The target was translation initiation factor 1A from Archaea.

Target sequence: MPGEEEAYESDAEPPEGGEEFRVRLPRRNEGELFGIADQLLGASRIKVMCADGKTRMARIPGKMKKRMWIREGDLVIIRPWKFQDEKSDVLWRYTKTQASYLSRRKLLPKEIDIF

Starting antibody Fv, with the heavy (HC) and light (LC) chains each numbered sequentially: VH: QVQLVQSGAEVKKPGSSVKVSCKASGGDFSLSVIGWVRQAPGQGLEWVGSVPVRFRTPNYARKFQGRVTITADKSSNIAYMELTSLRFEDTAVYYCARFYYRRNRYRSYSPDDDKDVWGQGTTVTVSS VL: QSALTQPPSASGSPGQSVTISCTGTYNNKGFNNYISWYQQHAGKVPKLMIFEVNKRPSGVPDRFSGSKSGNTASLTVSGLQAEDEADYYCSSSRFLFRSIVFGGGTKLTVL

Folding the sequences together gives this model.
Amino acid sequence: MPGEEEAYESDAEPPEGGEEFRVRLPRRNEGELFGIADQLLGASRIKVMCADGKTRMARIPGKMKKRMWIREGDLVIIRPWKFQDEKSDVLWRYTKTQASYLSRRKLLPKEIDIF
Amino acid sequence: QVQLVQSGAEVKKPGSSVKVSCKASGGDFSLSVIGWVRQAPGQGLEWVGSVPVRFRTPNYARKFQGRVTITADKSSNIAYMELTSLRFEDTAVYYCARFYYRRNRYRSYSPDDDKDVWGQGTTVTVSS
Amino acid sequence: QSALTQPPSASGSPGQSVTISCTGTYNNKGFNNYISWYQQHAGKVPKLMIFEVNKRPSGVPDRFSGSKSGNTASLTVSGLQAEDEADYYCSSSRFLFRSIVFGGGTKLTVL
Repeated sequence: MPGEEEAYESDAEPPEGGEEFRVRLPRRNEGELFGIADQLLGASRIKVMCADGKTRMARIPGKMKKRMWIREGDLVIIRPWKFQDEKSDVLWRYTKTQASYLSRRKLLPKEIDIF
Repeated sequence: QVQLVQSGAEVKKPGSSVKVSCKASGGDFSLSVIGWVRQAPGQGLEWVGSVPVRFRTPNYARKFQGRVTITADKSSNIAYMELTSLRFEDTAVYYCARFYYRRNRYRSYSPDDDKDVWGQGTTVTVSS
Repeated sequence: QSALTQPPSASGSPGQSVTISCTGTYNNKGFNNYISWYQQHAGKVPKLMIFEVNKRPSGVPDRFSGSKSGNTASLTVSGLQAEDEADYYCSSSRFLFRSIVFGGGTKLTVL
């Protein structure tokens, strides 16, 4: 297994239990990262504590705004902008059940595993 | 075993500043949330501020906003609290603590991961 | 965050149960269940007894229990022992301890 990020880098094995636990993981080849929603900034912006140790501003794309109710402490997937690494887009929000599942299966990097 | 050791007692004049240090040993300092709590003589506990060391995004109680700075140095495992424009009512014991954050149920890094760890306290006396 | 109100004192005889209340307004924006209880003996540092309303850290006896109903959290100490005589503080916090409010404290006397 890879070093301290073993759970993050492994293929997502079928979870014990039902199909709802086949959850999306960040695609590293597309620059995607786990993050924790730290602070809601308004105007569809949040401050995210990212798995790489950086804090970024993340925007919720308008097309996803109605489908995504992000609260402080939620686990998310973000993608940093190509030429402004301090900014990012939110791609996904996990439920508390999904985040706890990922934590239990050691699929979260230790840096953001608060679940 | 995680331990927090604070700098020694200070006697300060009104209007001056104090900077208290808190050195962590054991555990993973970079994954900690370090908080500062004070207790005036005969009084209860009062939160001053906190910093998640990993992200260095401190938060302060409103009454201290503008007078307090909380920092953490991952390379030395030391957190600091600086309080400026000292007043007589700032006389207190100042504690640093690693607040219980979340247990990592599957990757324990210390036997103390499910409890707070408190420093011994630093007495700051503000007098003329 | 709102102030947290505790009775200034409580008492009980050895072997009895004592309940200490902590009343306030809890913010329910996702983190209102971050309620903790601390024990502080005279001249000593505080010790975490209960976190997340009703969970005990390792090493805390199960005679310490916590609960919440409405705007009131409670710490119950059953099988009261002389060593339980201390000050007890509740606290309410936000995610990552972004803010913390302590109650005023309750002096528990064992008769």

All structures and outcomes described here were computed, and none was tested by experiment.

The first mutant, HC p.Phe55Trp in CDR-H2, was predicted to bind far more tightly than the starting design. Phenylalanine had rested against Met49, Gly53 and Lys54 in the target's strands. Tryptophan kept these contacts, reached the helical Ile112 and formed a hydrogen bond to the backbone of Cys50. The indole probably suited this site because it combines a broad nonpolar face with an NH donor. This mutant became the baseline.

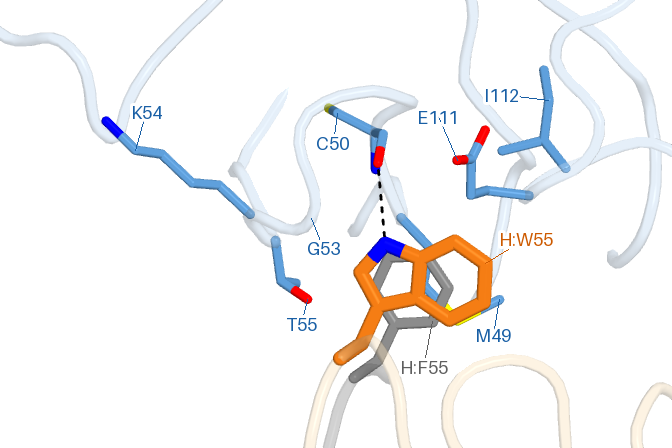
HC p.Phe55Trp near target Met49, Cys50, Gly53 and Ile112, with the old side chain in gray, the new one in orange and target residues in blue. Only one of the repeated predictions is pictured each time, with dashes for its possible hydrogen bonds; some don't hold up in repeat predictions, and the text doesn't count them.

At the neighbouring position, HC p.Arg54Phe plainly improved the modelled interface. Arginine had hydrogen-bonded to the backbone of target Ala51 and lain against Gly53 and Glu111. Phenylalanine gave up that bond but covered Ala51, Asp52, Gly53 and Glu111, suggesting that a flat ring fitted this turn better than a flexible, charged chain. HC Trp55 also gained contact with target Ile36, and LC Arg98 a salt bridge with Glu72. The change was carried into the baseline.

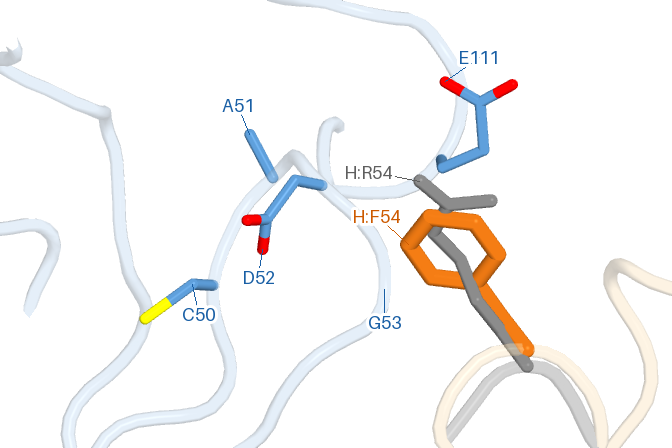
HC p.Arg54Phe beside target Ala51, Asp52, Gly53 and Glu111.

In CDR-H3, HC p.Asn104Arg left predicted binding essentially unchanged. Asparagine had formed a hydrogen bond with Ser103 in a target helix, whereas arginine found no lasting partner. The bond therefore appeared to contribute little, and the baseline kept asparagine.

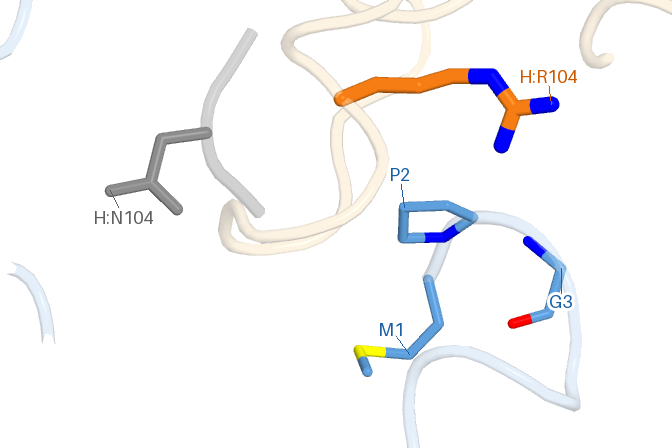
HC p.Asn104Arg, with the old binder laid onto the new pose and target Met1, Pro2 and Gly3 drawn.

The CDR-H1 change HC p.Leu31Tyr made no appreciable difference to the modelled interface. Leucine had touched target Glu111, and the larger tyrosine extended to the adjacent Lys110, while HC Asn104 gained a hydrogen bond to the backbone of target Ser103. Extra coverage of these charged helical residues seemed to be worth little, and the change was not retained.

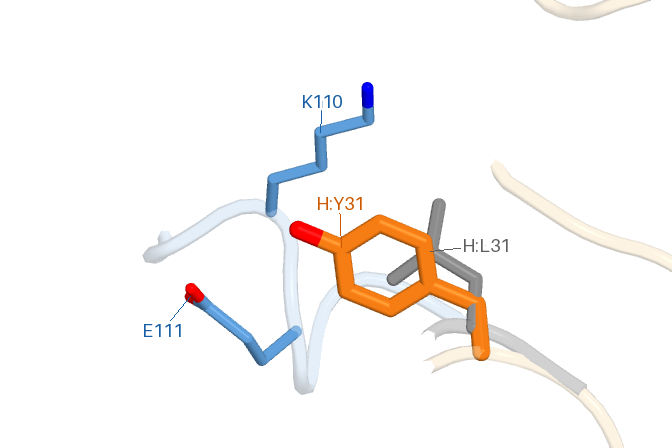
HC p.Leu31Tyr next to target Lys110 and Glu111.

HC p.Trp55Tyr was predicted to destabilize the complex greatly. Tyrosine still met target Met49 and Gly53, but it lost Ile36, Ile112 and the hydrogen bond to the Cys50 backbone. New contacts elsewhere, of HC Tyr109 with target Lys110 and LC Arg98 with Gln39, did not compensate. Together with the earlier phenylalanine, this suggested that aromatic character alone was insufficient and that the reach and donor geometry of the indole mattered. Tryptophan stayed in the baseline.

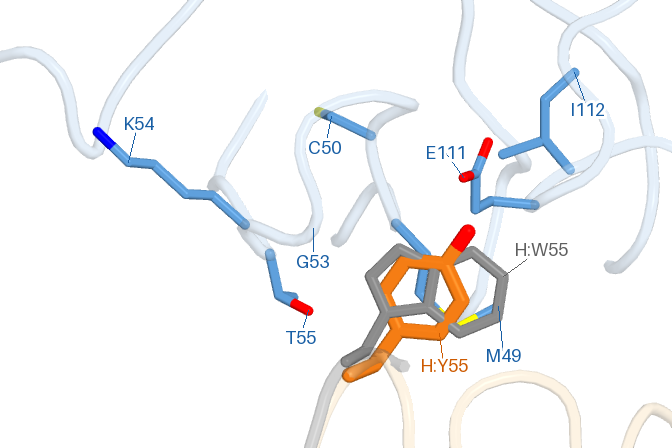
HC p.Trp55Tyr among target Met49, Cys50, Gly53 and Ile112.

With HC p.Asn104Ile, the design was predicted to bind about as tightly as the baseline. Isoleucine could not reproduce the hydrogen bond to target Ser103 and made no persistent contact of its own. LC Arg98 came to rest against target Gln39, while HC Trp55 lost touch with Ile36. Since neither a charged nor a nonpolar replacement mattered, HC position 104 appeared permissive, and it was left as it was.

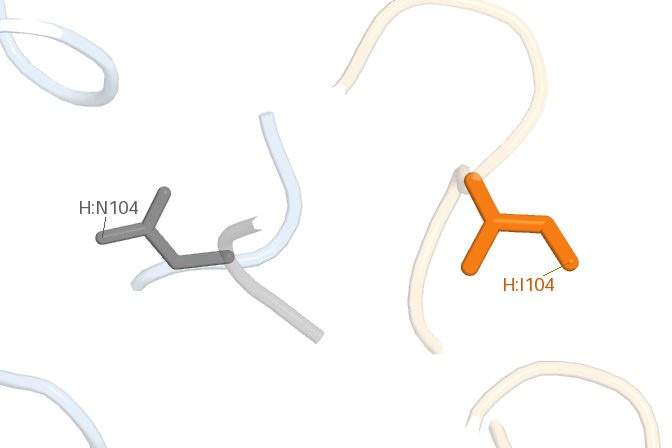
HC p.Asn104Ile, with the old binder laid onto the new pose and no target residue near enough to be drawn.

HC p.Leu31Glu was predicted neither to boost nor to diminish binding. Glutamate exchanged the leucine's contact with target Glu111 for packing and a salt bridge with Lys110. HC Asn104 gained a hydrogen bond to the target's Ser103 backbone, and LC Phe95 lost contact with Ile114. The new charges were complementary, but surface ion pairs often barely repay the cost of displacing water, which may have applied here. Leucine was kept.

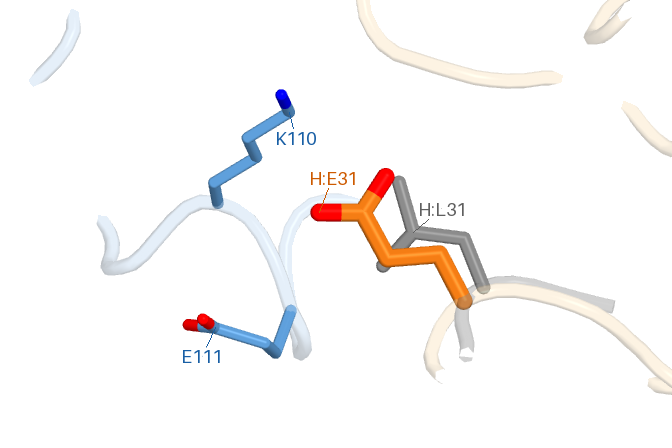
HC p.Leu31Glu alongside target Lys110 and Glu111.

The modelled interface deteriorated sharply with HC p.Trp55Asp, which was discarded. Aspartate touched target Met49 and hydrogen-bonded to Thr55, but the indole's contacts with Ile36, Gly53, Ile112 and the Cys50 backbone were gone, and the carboxylate sat close to the like-charged Asp38. Although HC Phe54 gained contact with target Met49, LC Arg98 lost its hydrogen bond to the Asp38 backbone and its salt bridge with Glu72. Charge repulsion probably compounded the loss of nonpolar packing.

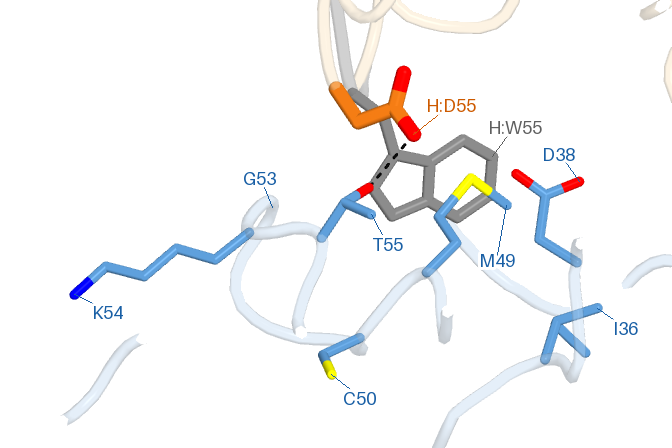
HC p.Trp55Asp near target Ile36, Asp38, Met49 and Thr55.

Removing a CDR-H3 side chain through HC p.Tyr106Gly had little effect on predicted binding. Tyrosine had leaned against target Arg104, and glycine made no stable contact in its place. LC Arg98 also lost its hydrogen bond to the backbone of target Asp38. The ring thus seemed dispensable, but removing it brought no advantage, and the baseline was unaltered.

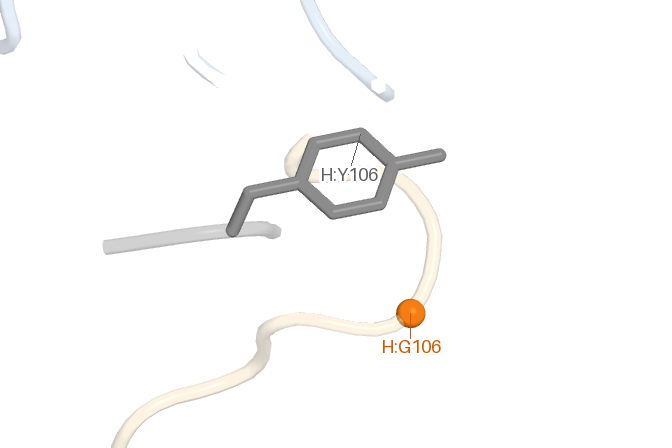
HC p.Tyr106Gly, with the old binder laid onto the new pose and no target residue within drawing range.

HC p.Arg105Thr, in the same loop, left the modelled interface no better and no worse. Arginine had only grazed Phe115 at the target's C terminus, and the shorter threonine did not engage the target consistently. There was apparently little to lose at this position, and the change was not adopted.

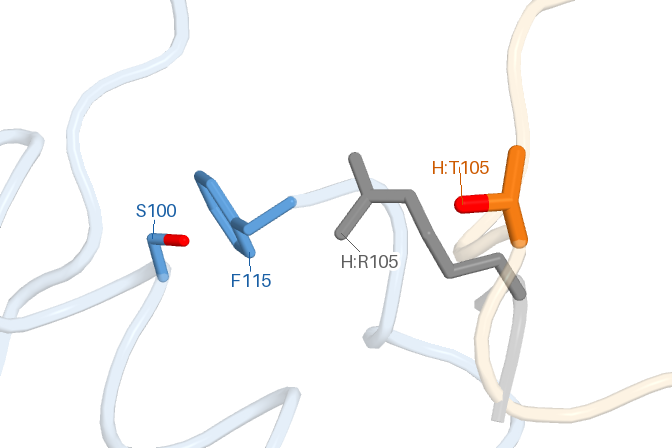
HC p.Arg105Thr with target Ser100 and Phe115.

The predicted stability of the complex was much the same after HC p.Asp116Glu. Neither acidic side chain made sustained contact from this part of CDR-H3, so an added methylene group presumably had nothing to act on. A hydrogen bond appeared between HC Asn104 and the backbone of target Ser103, again without evident benefit. Aspartate remained in the baseline.

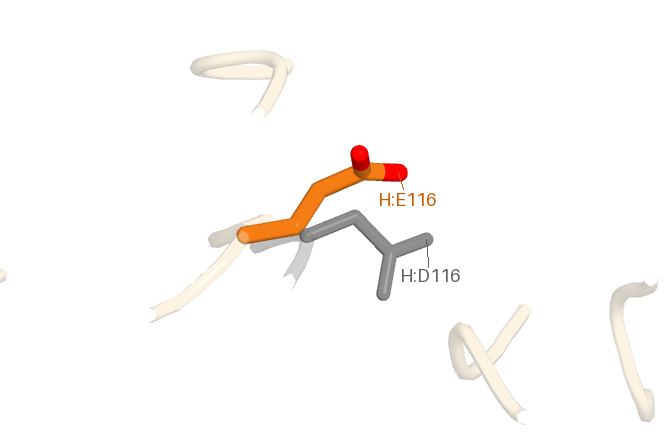
HC p.Asp116Glu, with no target residue close enough to be shown.

Another CDR-H3 mutant, HC p.Arg103Asn, matched the baseline in predicted binding. Arginine had merely brushed target Ile114, and asparagine made no regular contact, while LC Arg98 lost its hydrogen bond to the backbone of target Asp38. Neither the length nor the charge of HC Arg103 seemed to be required. The mutant was set aside.

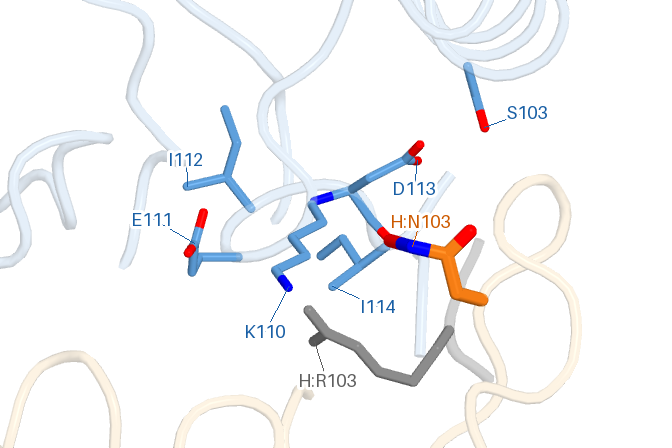
HC p.Arg103Asn near target residues Lys110 to Ile114.

HC p.Arg103Gly was predicted neither to improve nor to impair binding. In place of the arginine's faint contact with target Ile114, glycine made glancing contacts along Asp113, Ile114 and Phe115. Its neutrality supported the inference that this side chain contributed little to holding the target's tail, and the baseline stood.

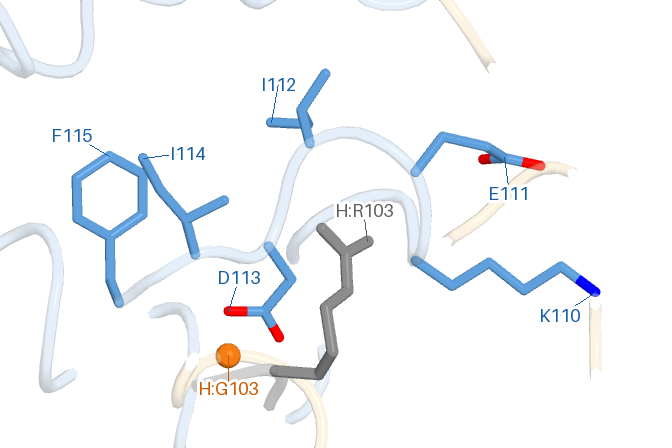
HC p.Arg103Gly beside target Asp113, Ile114 and Phe115.

In CDR-L3, LC p.Arg98Lys was predicted to give a clear boost to binding. Lysine preserved the salt bridges with target Asp38 and Glu72 and the hydrogen bond to the Asp38 backbone, but no longer packed against that residue. LC Phe95 gained contact with target Asp38 while losing Ile114, HC Arg102 hydrogen-bonded to the Asp113 backbone, and HC Tyr109 settled against Lys110. The lysine's own contacts did not explain the gain, although its slimmer tip may have let nearby residues fit better. This mutant became the new baseline.

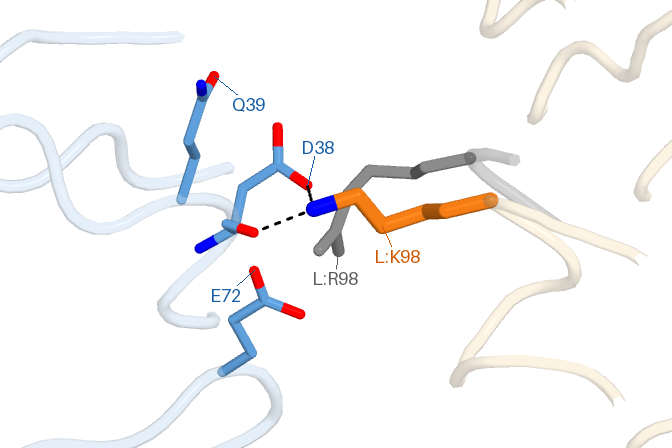
LC p.Arg98Lys with target Asp38, Gln39 and Glu72.

The modelled interface held level with LC p.Phe95Tyr, also in CDR-L3. Phenylalanine had covered target Ile36, Asp38, Met49, Glu72 and Gly73. Tyrosine hydrogen-bonded to Asp38 and its backbone and lay against Glu72, Gly73 and Ile114, but left Ile36 and Met49. HC Asp28 lost its salt bridge with target Lys110, and HC Arg102 its bond to the Asp113 backbone. The polar gains seemed to be offset by these losses, and phenylalanine was retained.

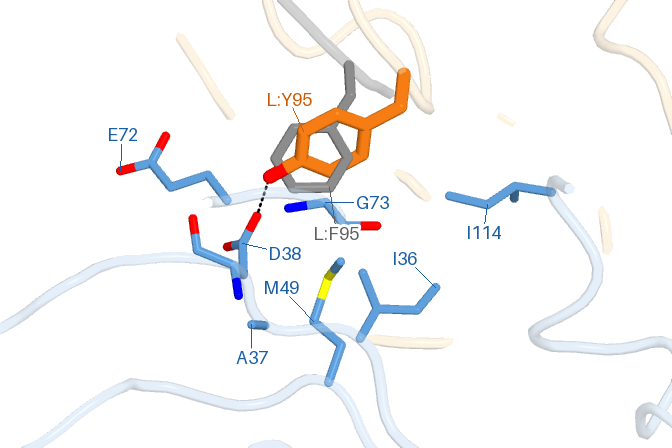
LC p.Phe95Tyr among target Ile36, Asp38, Met49, Glu72, Gly73 and Ile114.

Adding a hydroxyl through HC p.Phe54Tyr scarcely altered predicted binding. Tyrosine covered the same target residues, Ala51, Asp52, Gly53 and Glu111, and added hydrogen bonds to the backbones of Ala51 and Gly53. The shared ring was probably the useful feature, with the new bonds doing little more than replacing those to water. The baseline kept phenylalanine.

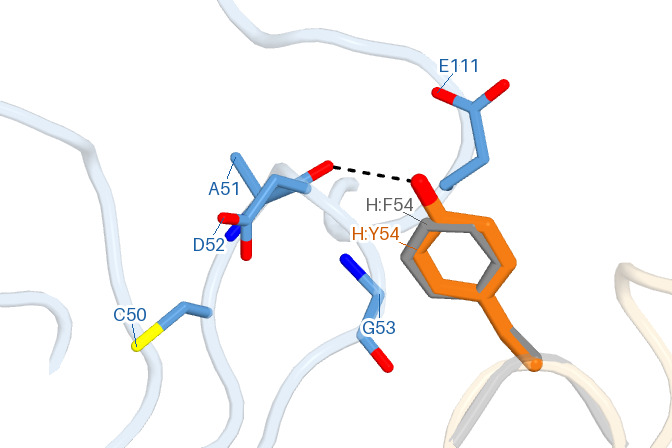
HC p.Phe54Tyr against target Ala51, Asp52, Gly53 and Glu111.

LC p.Phe95Trp yielded a complex of about the same predicted stability. Tryptophan kept all the phenylalanine's partners and added target Ile114, but the binding pose shifted. HC Arg103 gained hydrogen bonds to the backbones of target Lys110 and Glu111, and HC Asn104 bonded to Asp113. Meanwhile, HC Tyr101 lost target Ile114, HC Arg102 lost the Asp113 backbone, and LC Leu96 lost Met49. The larger ring appeared to redistribute contacts without net benefit, and it was not carried forward.

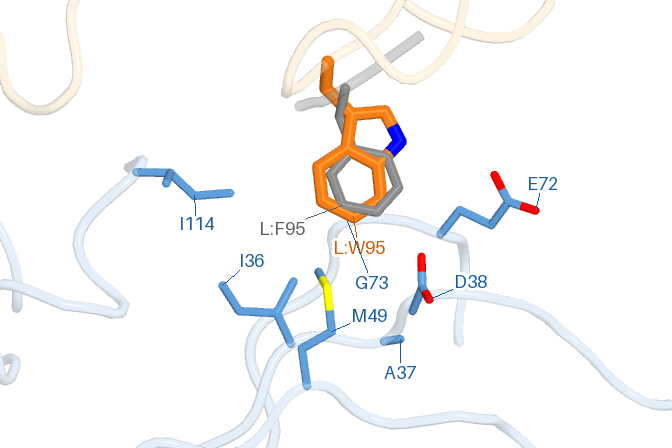
LC p.Phe95Trp near target Ile36, Asp38, Met49, Glu72, Gly73 and Ile114.

The best design overall combined HC p.Arg54Phe, HC p.Phe55Trp and LC p.Arg98Lys. It was predicted to bind far more tightly than the starting antibody, and its interface was modelled with confidence.

Final sequence: VH: QVQLVQSGAEVKKPGSSVKVSCKASGGDFSLSVIGWVRQAPGQGLEWVGSVPVFWRTPNYARKFQGRVTITADKSSNIAYMELTSLRFEDTAVYYCARFYYRRNRYRSYSPDDDKDVWGQGTTVTVSS VL: QSALTQPPSASGSPGQSVTISCTGTYNNKGFNNYISWYQQHAGKVPKLMIFEVNKRPSGVPDRFSGSKSGNTASLTVSGLQAEDEADYYCSSSRFLFKSIVFGGGTKLTVL

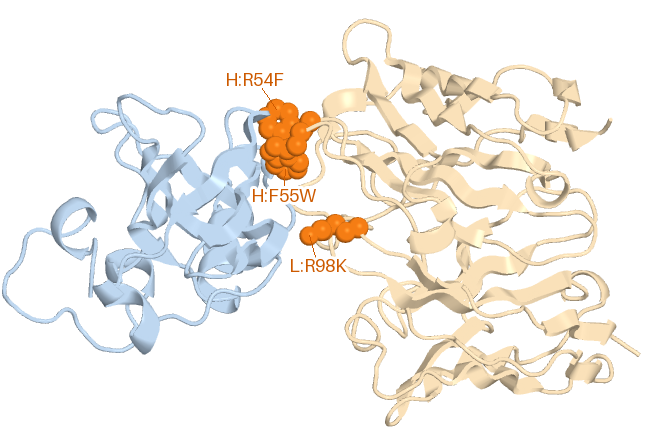
The whole final complex, with the target in pale blue, the binder in pale orange and the side chains that differ from the start as orange spheres.

Taken together, the predictions favored tryptophan at HC position 55, spanning target Ile36, Met49, Gly53 and Ile112 and hydrogen-bonding to the Cys50 backbone. Beside it, HC position 54 was best served by phenylalanine or tyrosine over the target's Ala51 to Gly53 turn and Glu111. At the acidic patch of target Asp38 and Glu72, lysine was preferred to arginine at LC position 98, while LC position 95 accepted each aromatic ring tried.

Further contacts in the final model went untested by substitution. LC Arg94 paired with target Glu72, LC Leu96 covered Met49 and Ile114, HC Tyr101 met Ile114, HC Asp28 paired with Lys110, and HC Arg102 and Tyr109 engaged Lys110 and Asp113.

The predictions argued most strongly against a smaller side chain at HC position 55, whether a single ring or an acid that would lie near target Asp38. They offered no reward for the changes tried at HC positions 31, 103 to 106 and 116, and showed that an extra hydrogen bond or salt bridge need not help. What they favored was close aromatic packing around target Met49 to Gly53, together with a lysine facing Asp38 and Glu72.